Nanobody substitutions against an Agrobacterium KTSC domain protein

The target was a KTSC domain-containing protein from Agrobacterium, and the sequence used may represent just one of its domains.

Target sequence: MKVLLKSKLIEGVDYDESANRLKIFLTNGQRREYCGVPRDVYEGFVDAESPGSYYVRQVRGNFSHNVQHQ

The site combined the strand and loop residues at the start of the target chain, M1 to K6, with a helical patch made of Y42, E43, V46 and D47. The binder was a 123-residue nanobody. Residues are numbered sequentially along each chain, without an antibody numbering scheme.

Starting nanobody: QVQLVESGGGLVQAGGSLRLSCAASGRTSSISLMGWFRQAPGKERESVAAINLKKGNEHYADSVKGRFTISRDNSKNTVYLQMNSLKPEDTAVYYCAATGSRYSFPPSRIDYWGQGTQVTVSS

Predicted starting complex, target first:
Amino acid sequence: MKVLLKSKLIEGVDYDESANRLKIFLTNGQRREYCGVPRDVYEGFVDAESPGSYYVRQVRGNFSHNVQHQ
Amino acid sequence: QVQLVESGGGLVQAGGSLRLSCAASGRTSSISLMGWFRQAPGKERESVAAINLKKGNEHYADSVKGRFTISRDNSKNTVYLQMNSLKPEDTAVYYCAATGSRYSFPPSRIDYWGQGTQVTVSS
């Protein structure tokens, strides 16, 4: 399921635990998919007081991603 | 320990709207996510939407994103599902559900189930 977040950068996230895949839905309409993301990183994302800051610090620089259109 | 009571189901034409309500009573402090599943005849029960009662984070299945909106009242013991642009494939029994988990809403994590309310969307 897609989880909506309160952030100027992040619209929401969708985590596939069986594949360790995290989809990021950006507010600008871009979508990014990160591989090798453990569940506790996803759970930290859901719990973060600032999802945008969490994304920049804990996800964007630490995992490989593909930019997905739309 | 927790009782869930749904209301608002019924018959509606395609393109129409319905609003479901679910009221929780009992030991509701143990609940983090509350929301809905649905089950059509011959299909598995699937998650539809959920809301975190404390933080207000909304969870949606892909099939209903943009058409359905989940919300909660000020008491945080009642949740609502506004269903817009209804399609015949939305026809199902809708079950209110609640869990202590705040991260995910699969059937295996559900602690409490309502009795279900029928939603029928005619073409």

All structures and binding changes described here were computed from modelled interfaces, and none was measured.

In the starting complex, the binder's CDR2 and adjoining framework lay along the target's first strand, while CDR3 met the helix. Each candidate was made from the best design so far, the incumbent, and compared with it. Substitutions always refer to the binder.

The first candidate, E58F, was predicted to weaken binding sharply. In CDR2, E58 had rested against target L4 and shared a backbone-to-backbone hydrogen bond with it, as paired strands do. Phenylalanine has the same backbone groups, yet the variant could not be placed reliably on the target, suggesting that the side chain mattered too.

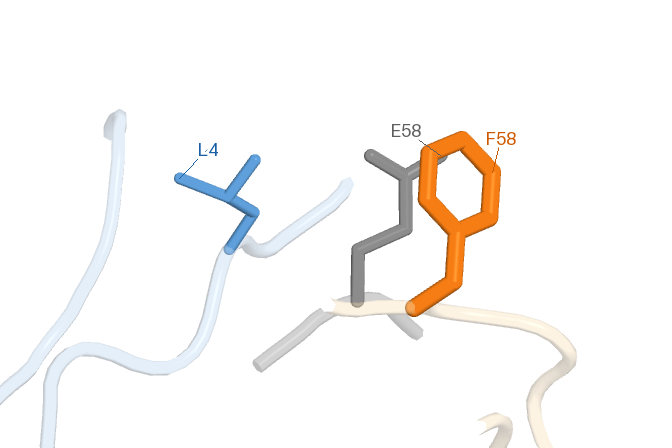
E58F beside target L4, with the old side chain in gray, the new one in orange and target residues in blue. Only one of the repeated predictions is pictured each time, with dashes for its possible hydrogen bonds; the discussion ignores those that don't recur across predictions.

Next door, N57F was also predicted to weaken binding greatly. N57 had hydrogen-bonded to the backbone of target L4, which a phenyl ring cannot do. With no dependable model of the new complex, the missing bond and the added bulk were both possible causes.

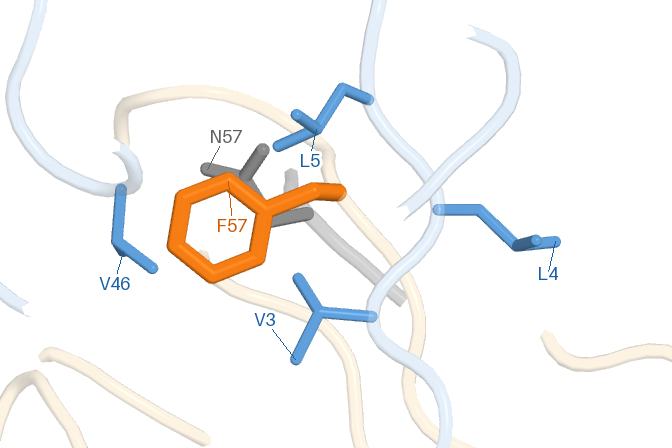
N57F with target V3, L4, L5 and V46.

R109K and D111N, made together in CDR3, were predicted to strengthen binding, and this candidate became the incumbent. Binder R109 had sat near the similarly charged target R39, and lysine kept that positive charge nearby. Position 111 had no consistent contact with the target before or after losing its negative charge. The contacts did not explain the gain, and neither substitution could be credited alone.

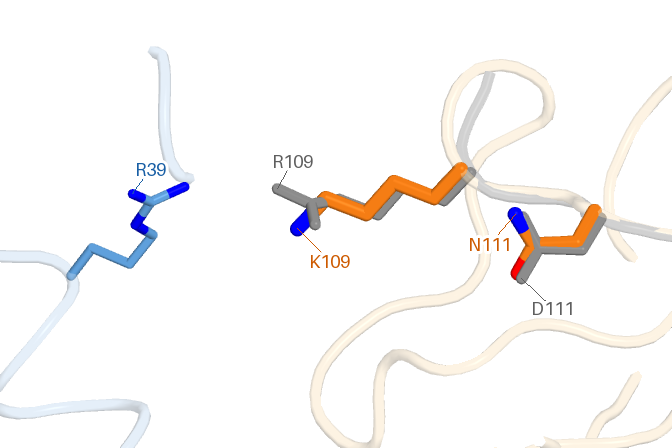
R109K and D111N with target R39.

The pairing of N57D with Y103K was predicted to weaken binding severely. N57 had bonded to the target's L4 backbone. Y103, in CDR3, had lain against target E43, V46 and D47, hydrogen-bonding to D47 and, through backbone, to Y42. Lysine might seem suited to that acidic patch, but it lacks tyrosine's broad ring. No credible complex emerged, and either substitution could have been responsible.

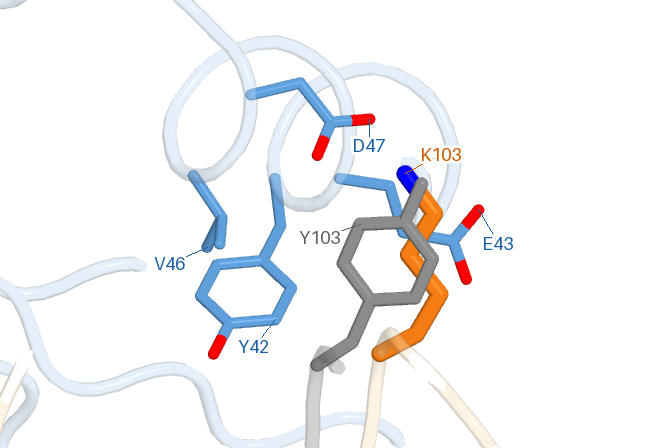
Y103K laid onto the earlier design's pose, with target Y42, E43, V46 and D47.

For A50D with E58M, the prediction was much weaker binding. In CDR2, A50 had only grazed target M1, while E58 had paired with the L4 backbone. A charge next to a nonpolar methionine may have been costly, as may the loss of glutamate, but the binder's placement was too uncertain to tell.

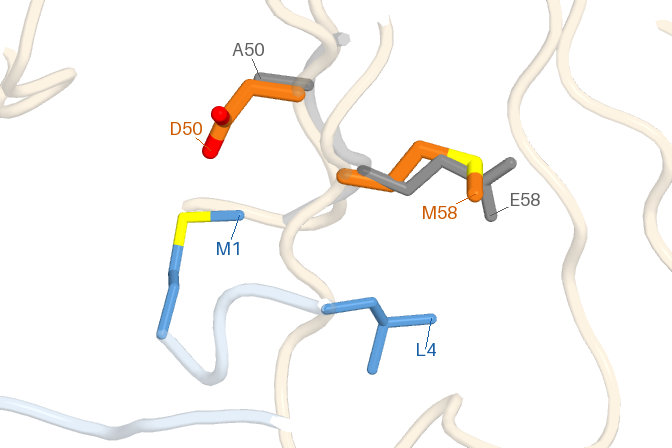
E58M and A50D laid onto the earlier design's pose, with target M1 and L4.

E58W on its own was predicted to weaken binding heavily. Where glutamate had formed its backbone bond with target L4, tryptophan left no well-defined binding arrangement. As with phenylalanine and methionine, a charged residue had given way to a nonpolar one, hinting that this position needed polarity.

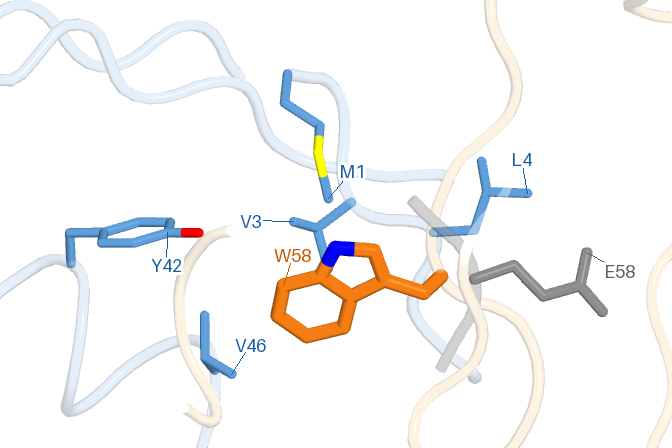
E58W with target M1, V3, L4, Y42 and V46.

Y103N brought a large predicted loss of binding. Asparagine can form hydrogen bonds, but it is too short to cover target E43, V46 and D47 as tyrosine had. The variant had no trustworthy position on the target, so polarity alone appeared insufficient here.

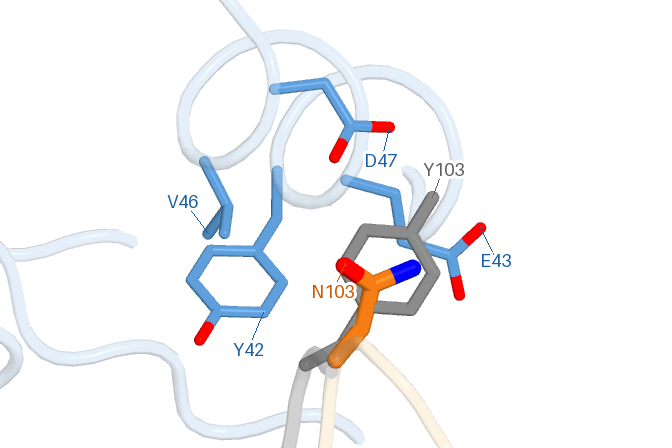
Y103N laid onto the earlier design's pose, with target Y42, E43, V46 and D47.

N57L was predicted to strengthen binding and joined R109K and D111N in the incumbent. The hydrogen bond to the target's L4 backbone disappeared, and leucine instead nestled against target V3 and L5. Covering those nonpolar side chains apparently outweighed the lost bond. This also cast light on N57F: since the bond was dispensable, the larger, rigid ring was the likelier problem.

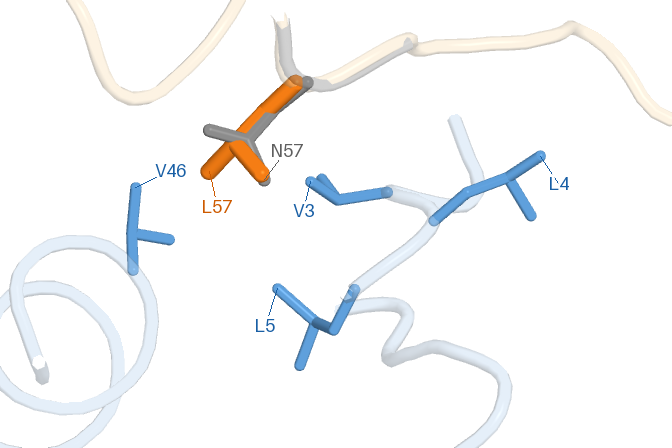
N57L with target V3, L4, L5 and V46.

Y103N was then made in this new background, and was again predicted to weaken binding drastically. Tyrosine had still held its contacts with the target helix, and without it the complex could not be modelled with confidence. Leucine at 57 evidently did not compensate.

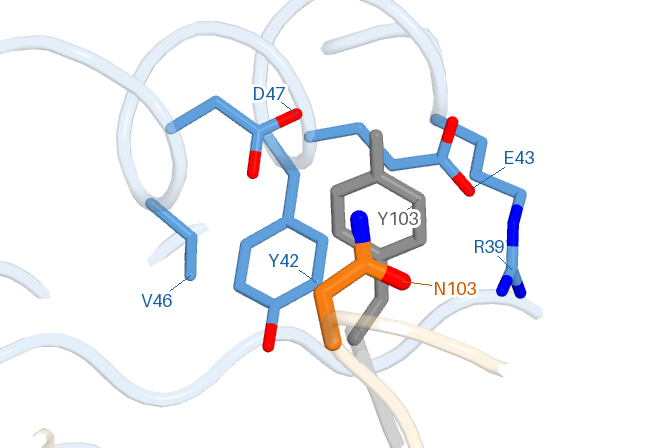
Y103N with target R39, Y42, E43, V46 and D47.

S30G in CDR1 and P107L in CDR3 were together predicted to leave binding essentially unchanged, so the incumbent stayed. Both substitutions can loosen a loop, but neither position engaged the target consistently, before or after.

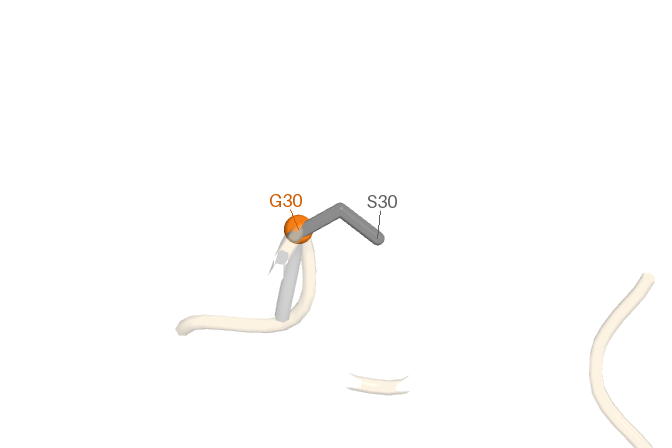
S30G, with no target residue close enough to be drawn.

With K55Y, predicted binding weakened steeply. In the incumbent, this CDR2 lysine hydrogen-bonded to the backbone of target V46 and D47, at the end of the helix. Backbone carbonyls exposed at a helix end suit a positively charged amine. Tyrosine probably could not serve them in the same way, though the variant gave no reliable complex to inspect.

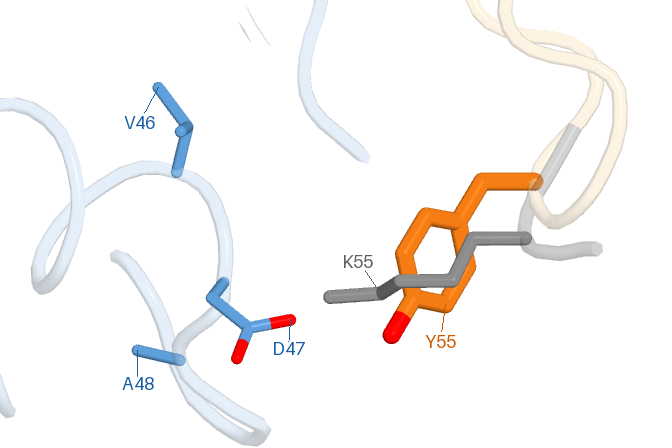
K55Y with target V46, D47 and A48.

S101N made no appreciable difference to predicted binding and was not kept. Although it lay in CDR3 close to residues that met the helix, neither serine nor asparagine made lasting contact with the target.

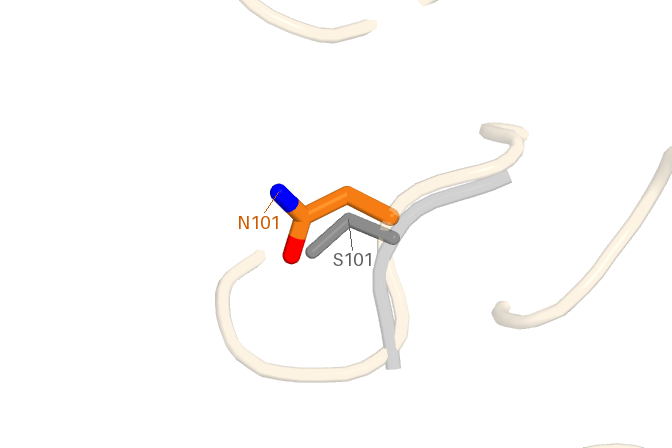
S101N, with no target residue close enough to be drawn.

Combining L57F with E58I was predicted to weaken binding dramatically. L57 had fitted against target V3 and L5, and E58 had bonded to the L4 backbone. The variant's placement was unresolved. The two effects could not be separated, but both substitutions resembled earlier losses: a ring at 57 and a nonpolar side chain at 58.

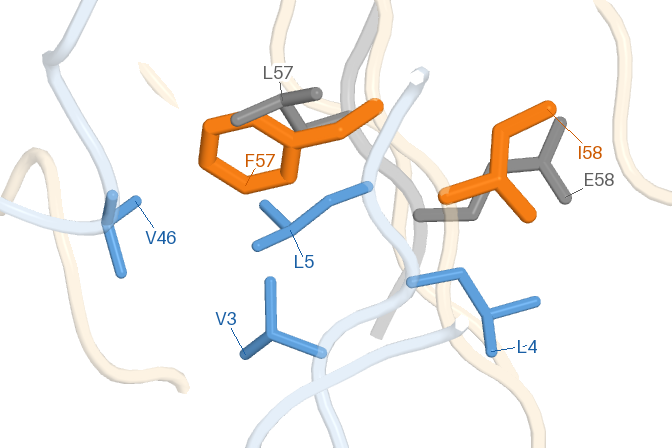
L57F and E58I with target V3, L4, L5 and V46.

Y103A was predicted to weaken binding, though less than the other substitutions there had. Alanine kept the backbone hydrogen bond with target Y42 and touched Y42 and V46, but lost E43 and both the packing and the hydrogen bond with D47. Binder L57 also traded its contact with target L5 for one with V46. The tyrosine side chain thus seemed to supply contacts that the backbone could not replace.

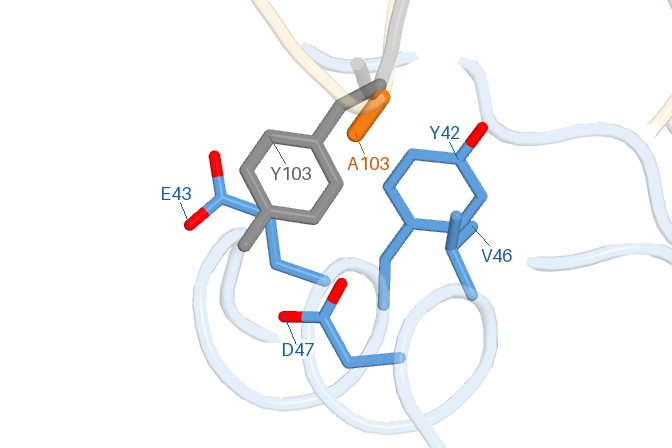
Y103A with target Y42, E43, V46 and D47.

K55R together with F105L was predicted to weaken binding by a wide margin. Arginine kept the bond to the target's V46 backbone, added bonds to K6 and A48, and leaned on D47 instead of bonding to its backbone. In CDR3, position 105 lost its faint contact with target M1. Elsewhere, binder Y103 lost its backbone bond with target Y42. The new bonds may have come at the cost of CDR3's fit, but neither substitution was tested alone.

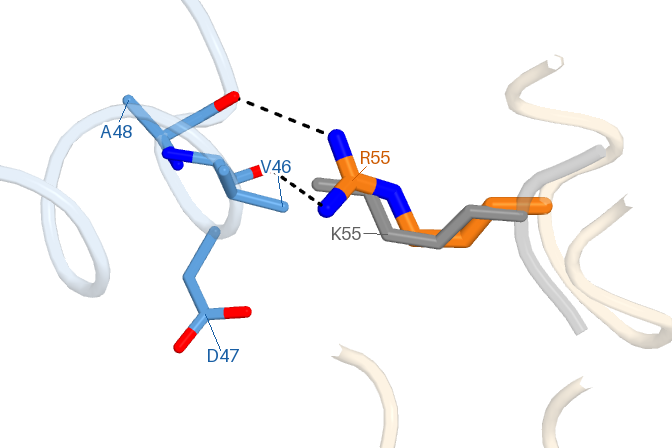
K55R with target V46, D47 and A48.

Y103V was predicted to weaken binding profoundly. Valine retained the backbone bond with target Y42 and lay against Y42, E43 and V46, but no longer reached D47, as alanine had not. The contacts did not explain why it fared worse than alanine.

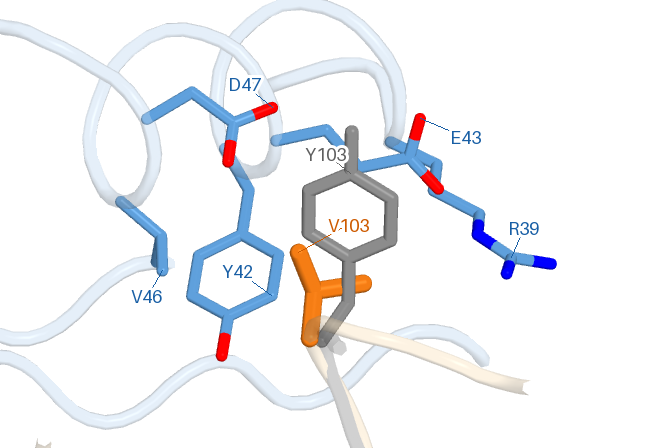
Y103V with target R39, Y42, E43, V46 and D47.

The best design overall carried N57L, R109K and D111N. It was predicted to bind much more strongly than the starting nanobody, with moderate confidence in the modelled interface.

Final nanobody: QVQLVESGGGLVQAGGSLRLSCAASGRTSSISLMGWFRQAPGKERESVAAINLKKGLEHYADSVKGRFTISRDNSKNTVYLQMNSLKPEDTAVYYCAATGSRYSFPPSKINYWGQGTQVTVSS

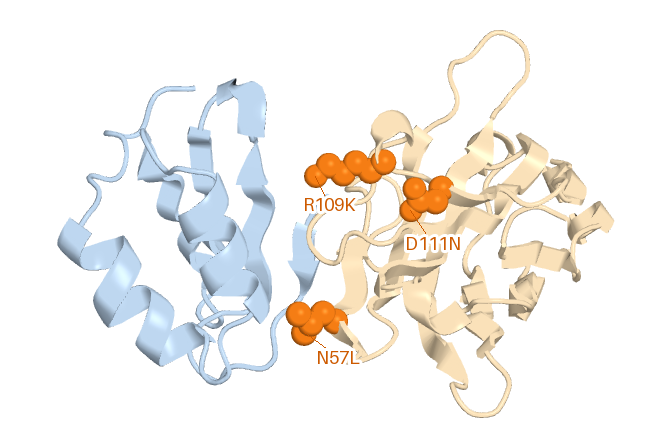
The whole final complex, with the target in pale blue, the binder in pale orange and side chains that differ from the start as orange spheres.

Along the target's first strand, the predictions favored a medium-sized aliphatic side chain, leucine, at binder position 57 to cover V3 and L5. They also favored keeping glutamate at 58, whose backbone paired with target L4. At the target helix, they favored tyrosine at 103, with a ring to span E43, V46 and D47 and a hydroxyl suited to bonding with D47, and lysine at 55 for the backbone of V46 and D47. K109 and N111 were favored only as a pair.

Other parts of the interface went untested. Binder H59 lay against target M1 and V3, Y60 paired with the K2 backbone and touched L4, and R102 formed a salt bridge with D47. Binder D62 and K65 remained near the like charges of target D14 and K2.

The predictions argued against phenylalanine at 57, bulky nonpolar residues at 58, tyrosine at 55 and every tested replacement for Y103. What they favored was a binder that held both strand and helix, with nonpolar contact added only where its shape fitted.